The target was a PqqD family protein from Bacillota.

Target sequence: MASKKLELKDRIIRREDISTTIIDGELGMMSEEKGKYYTLDFIGTRVWELIEQPMTVDELIVLLMKEYEVDRLTCEVDLLELLNKLLKEELIKMAEA

Starting minibinder sequence: MKKNESDEGFRILNEGGDPELITRALVIYASILMEQSGNLDLDADAVIDEFLKLVPLAKEEHREEYKKAFEKRRKQLKKLAQ

Modelled complex:
Amino acid sequence: MASKKLELKDRIIRREDISTTIIDGELGMMSEEKGKYYTLDFIGTRVWELIEQPMTVDELIVLLMKEYEVDRLTCEVDLLELLNKLLKEELIKMAEA
Amino acid sequence: MKKNESDEGFRILNEGGDPELITRALVIYASILMEQSGNLDLDADAVIDEFLKLVPLAKEEHREEYKKAFEKRRKQLKKLAQ
């Protein structure tokens, strides 16, 4: 049971040891440590690309709103839900400020 | 950002025992191996045959489904290896 939830000020980055590939427009992901495989849809794939470098949740929201027709509240809710799932699976990690 | 992505936009492929999702995991594994090796020596038959060795570990009721799905993916992997 994960007790940690991301906040807007949290800075995140994808974990270095997660291998990825593109299959049929979706991101395929492999965690060798956990022996698990995952997929992300088109939007989640874009988020994964954006966090190649450290970024706060708030900065991600701003970037996504520039690229997609979405209001702030909806983007924030959906993004946090996705990021918390990624954090729970240890596919992303907290970054230094 | 689309409202419906979060429930189906992120999936764990090899936790639920779904044969189709497990074979997608195999395709991801093979694709990553081909990309990381930087070569085209990956033998799709060897990869699939290795995974076919895992079929007896599955529940009996799923074994034919796994075999069928793995053979379907053998064709896909051969296209990736050219």

Nothing was tested at the bench, and all structures and effects on binding are a model's predictions.

Trial 1 made the substitution A25V in the binder, and the variant was inferior to the starting sequence by the score. A25, in the first helix, had rested against target Y37, whereas the valine variant could not be placed reliably on the target. A branched side chain may have needed more room than the aromatic ring left.

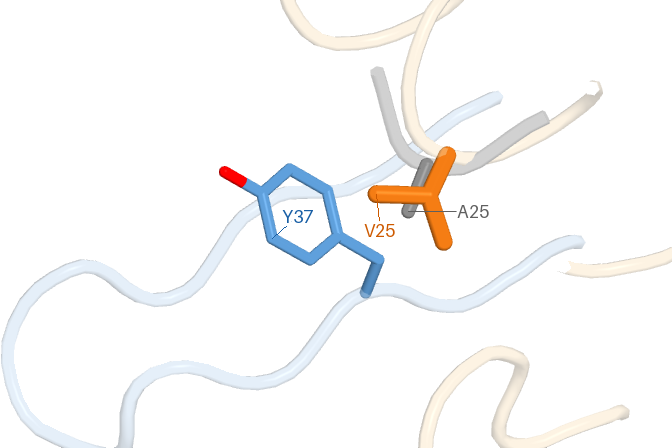
A25V beside target Y37, with the old side chain gray, the new one orange and the target's residues blue. Throughout, dashed lines are the polar contacts of just the one model drawn; some don't hold up in repeat predictions, and the text doesn't count them.

Trial 2, A25Y, was also expected to give a weaker binder. The close contact between alanine and target Y37 gave way to an uncertain binding mode. Two tyrosine rings can stack favorably, but this site probably lacked the space for a second ring.

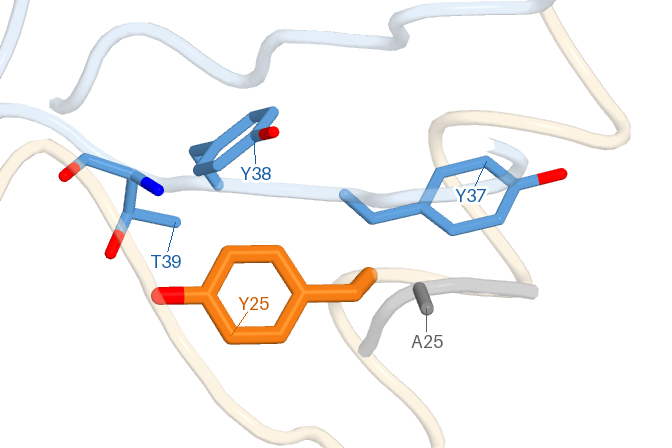
A25Y laid onto the earlier design's pose, with target Y37, Y38 and T39.

In trial 3, N14E lowered the score. The loop residue N14 had hydrogen-bonded to the backbone of target G35 and Y37 and leaned on K36; with glutamate, the complex was no longer well defined. Glutamate is longer and lacks asparagine's side-chain hydrogen-bond donor, which may have mattered more than any attraction to the lysine.

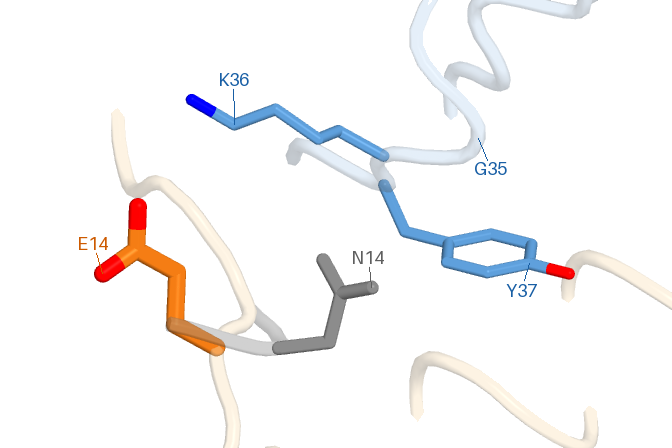
N14E with target G35, K36 and Y37.

L13F, in trial 4, was predicted to be a much weaker binder. L13 had joined its backbone to that of target Y37 by a hydrogen bond while nestling against Y37, Y38 and T39. The variant had no dependable pose, suggesting that a rigid ring fitted poorly where leucine had served.

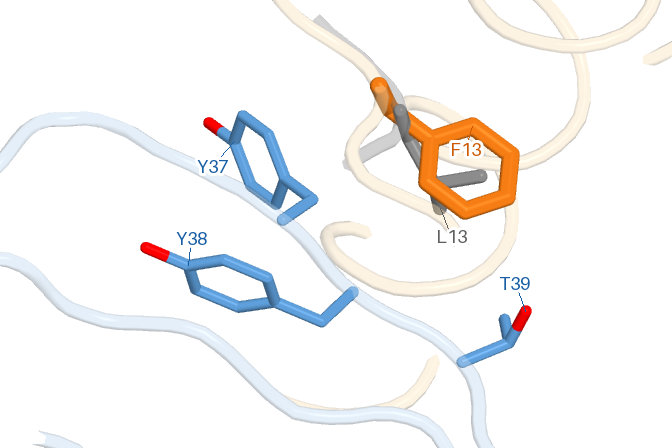
L13F with target Y37, Y38 and T39.

Trial 5 introduced A25L, which scored below the parent sequence. Alanine's contact with target Y37 was again replaced by an unresolved arrangement of the two chains. Leucine is hydrophobic and more flexible than valine, but it too appeared oversized here.

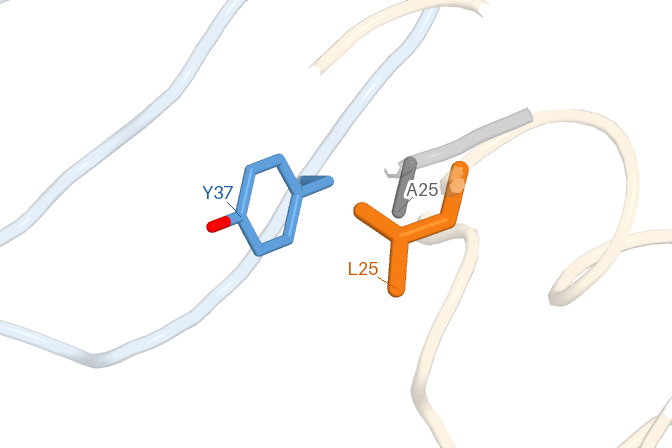
A25L with target Y37.

The G9A variant of trial 6 was far inferior by the score. G9, in the loop just before the binder's strand, had made a backbone hydrogen bond with target D41, and the model could not dock the alanine variant with confidence. The loop may have required glycine's unusual backbone angles, or simply had no room for a methyl group.

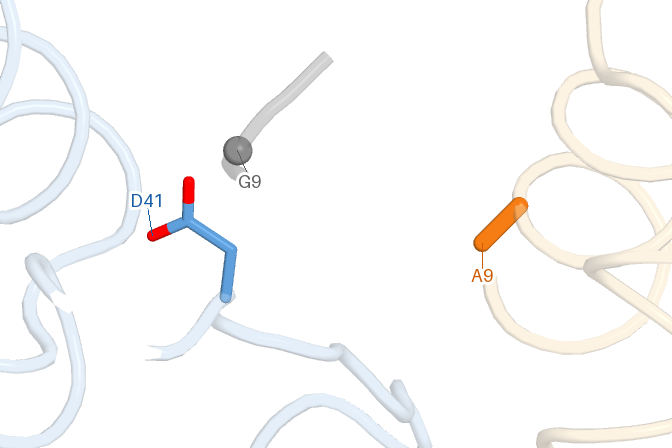
G9A laid onto the earlier design's pose, with target D41.

V27L left the score essentially unchanged in trial 7, and the parent sequence was retained. V27, in the first helix, had lain against target I23, which leucine only grazed. This hydrophobic contact therefore seemed to contribute little.

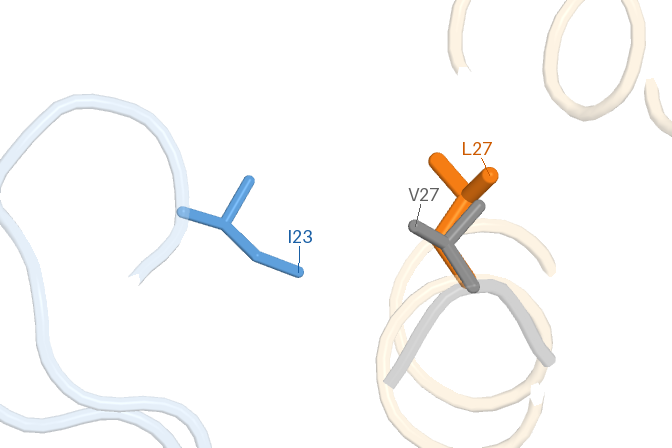
V27L with target I23.

Trial 8 tested E35I, and a weaker binder was expected. E35, further along the same helix, had formed a hydrogen bond with target T21. Isoleucine has no polar group in its side chain and scarcely reached the threonine, so the lost bond was a plausible cause.

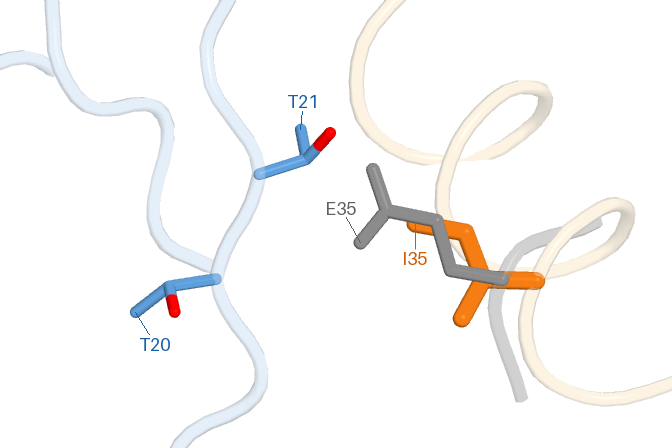
E35I with target T20 and T21.

In trial 9, K3D scored about level with the parent sequence and was not adopted. K3, near the binder's amino terminus, had only brushed target D78, and aspartate made no lasting contact. Reversing a charge so far out on the periphery apparently mattered little.

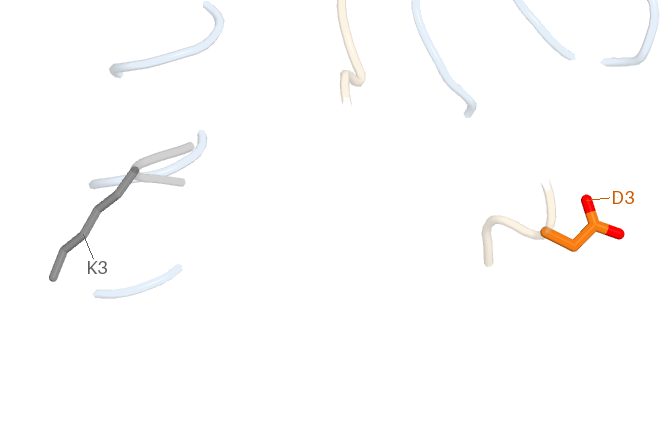
K3D with the old binder laid onto the new pose and no target residue near enough to draw.

Trial 10, L13Y, produced a large fall in the score. Leucine's backbone bond and its fit against target Y37, Y38 and T39 were exchanged for a pose too uncertain to interpret. Together with phenylalanine, this suggested that aromatic bulk was unwelcome, with or without a hydroxyl group.

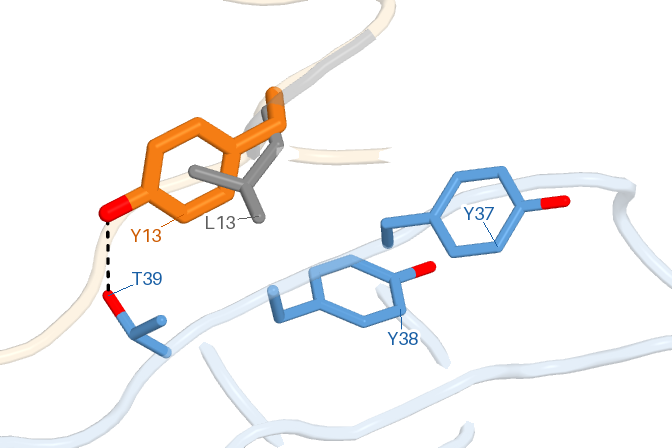
L13Y with target Y37, Y38 and T39.

R11K, in trial 11, was superior by the score and became the new parent sequence. Lysine preserved both the positive charge of this strand position and its backbone hydrogen bond with target T39. Elsewhere, binder V27 lost its contact with target I23, and binder Q36 its hydrogen bond to target S19. The contacts did not explain the gain.

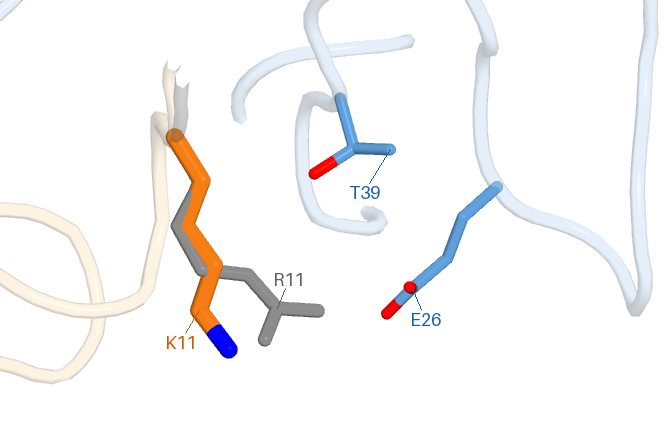
R11K with target E26 and T39.

Trial 12 added D45E to this new parent sequence and was predicted to weaken binding. Neither acid, in the binder's second helix, held any persistent contact with the target. The cost may have arisen within the binder itself, but the interface offered no explanation.

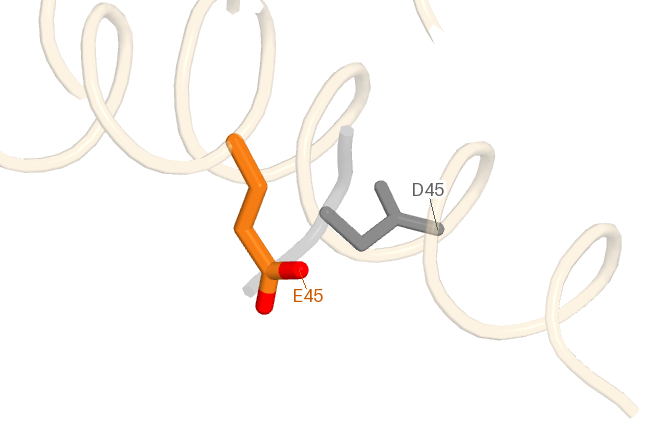
D45E with the old binder laid onto the new pose and no target residue near enough to draw.

The E15H variant proved inferior by the score in trial 13. The loop residue E15 had formed a salt bridge with target K36, while histidine did not engage the target consistently. Removing the negative charge beside that lysine probably accounted for the decline.

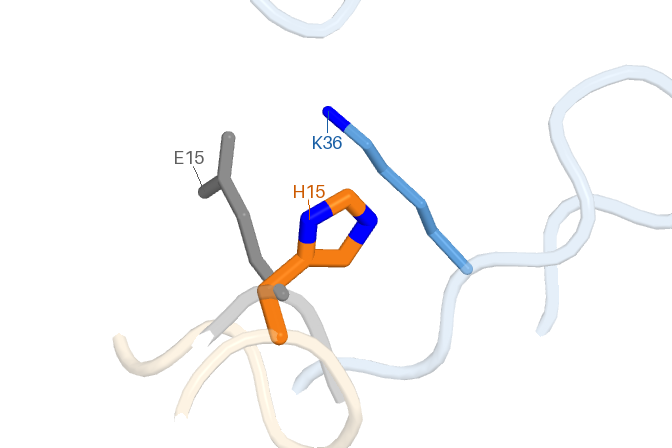
E15H with target K36.

Trial 14 repeated A25L, now alongside K11, and the variant was expected to be a far weaker binder than its parent sequence. Once more, alanine had fitted against target Y37 and leucine left the placement in doubt. Every enlargement of this residue had fared badly, consistent with a tight space between the helix and the ring.

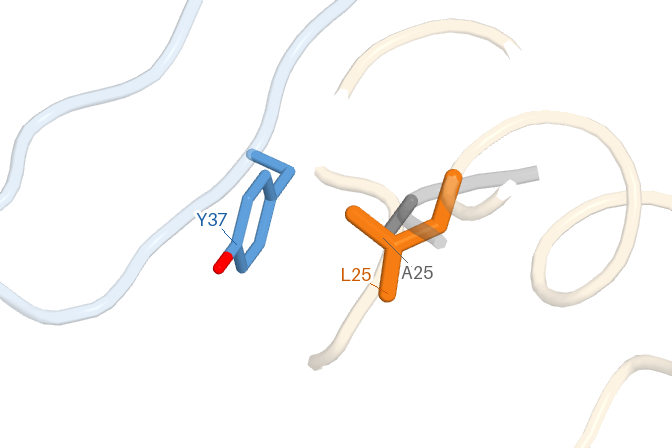
A25L in the K11 background, with target Y37.

With E35H, trial 15 gave a lower score. Glutamate's hydrogen bond to target T21 dwindled to a marginal contact. Histidine can form hydrogen bonds, yet it did not replace this one, so the position seemed to need glutamate's reach or charge and not merely polarity.

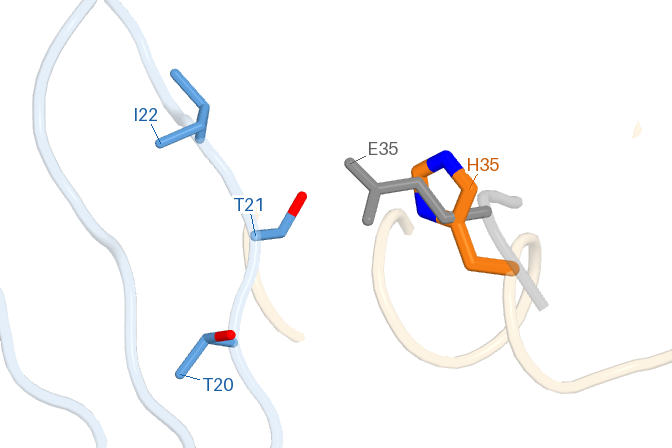
E35H with target T20, T21 and I22.

In trial 16, L26G was far superior by the score, and it was carried forward with R11K. Neither leucine nor glycine at this position in the first helix made sustained contact with the target, but the interface changed elsewhere. Binder Q36 regained its hydrogen bond to target S19, binder V55 came to rest on target Y37, and binder R73 formed a hydrogen bond with target T21. Meanwhile, binder Y29 lost contact with target M30, and binder S31 lost a hydrogen bond to T21. Glycine usually destabilizes a helix, but removing the leucine may have let the binder settle differently and bring more distant segments to the target.

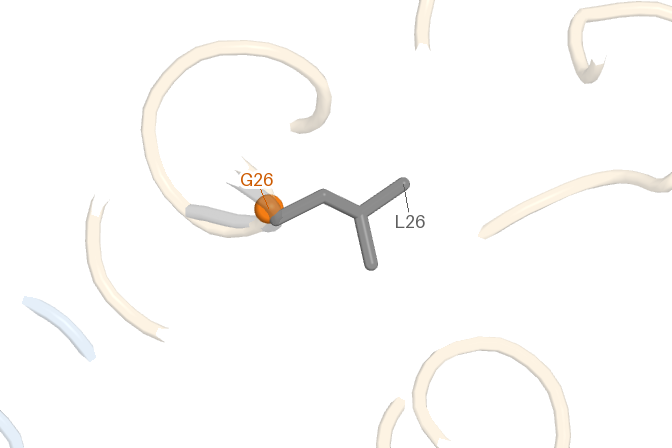
L26G, with no target residue near enough to draw.

Trial 17, Y29E, made no appreciable difference to the score, so tyrosine stayed. Y29, in the first helix, had lain against target Y37; glutamate kept that contact and added a hydrogen bond to it. Binder E15 recovered its salt bridge with target K36, while binder I32 lost touch with target T20. These changes may have offset one another.

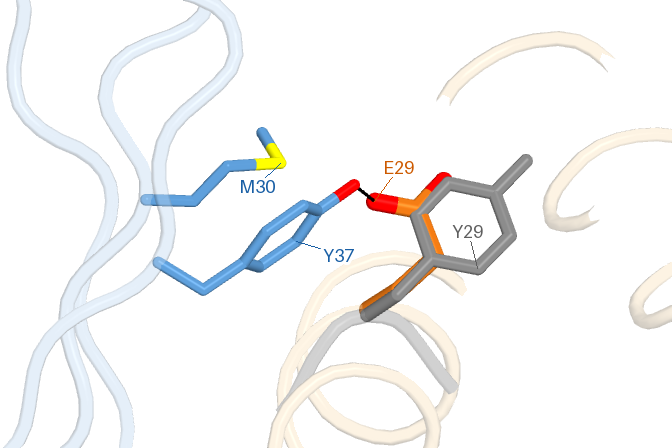
Y29E with target M30 and Y37.

The best design overall was R11K/L26G, which was expected to be a much stronger binder than the starting sequence and had a confidently predicted interface.

Its sequence was: MKKNESDEGFKILNEGGDPELITRAGVIYASILMEQSGNLDLDADAVIDEFLKLVPLAKEEHREEYKKAFEKRRKQLKKLAQ

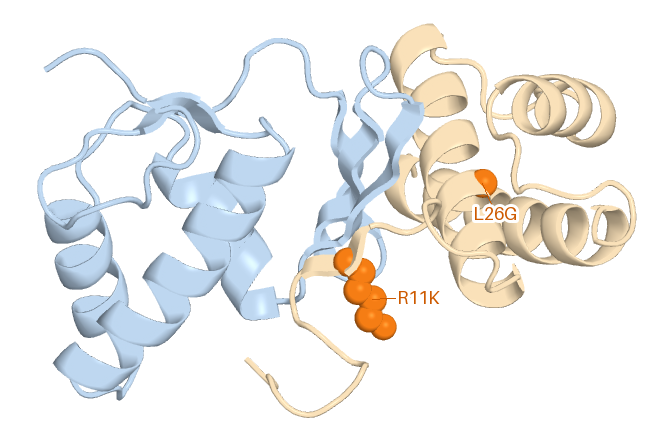
The whole final complex, with the target pale blue, the binder pale orange and the side chains that differ from the start shown as orange spheres.

The predictions favored a binder that paired its backbone with the target's Y37 to D41 segment, through binder G9, K11 and L13. Glycine was preferred to alanine at position 9, lysine to arginine at 11, leucine to aromatic residues at 13, and asparagine to glutamate at 14, where the amide bonded to the target backbone. Binder F10, which was never varied, filled a largely hydrophobic site that included target M29, Y38, L40, L82, L86 and L91. An acid was favored over histidine at binder position 15, near target K36, although its salt bridge was not present in every model.

On the helical side, the predictions favored a small residue at binder position 25 against target Y37, a ring also contacted by binder I28, Y29 and V55. Binder I32 covered target S19 to T21 and M30, while glutamate at 35 and the unvaried Q36 and R73 supplied hydrogen bonds to target T21 and S19. Away from the interface, glycine was favored over leucine at binder position 26 and aspartate over glutamate at 45, whereas positions 3, 27 and 29 tolerated the substitutions tried. The changes the predictions most discouraged were added bulk at binder positions 9, 13 and 25, followed by loss of the polar partners at 14, 15 and 35.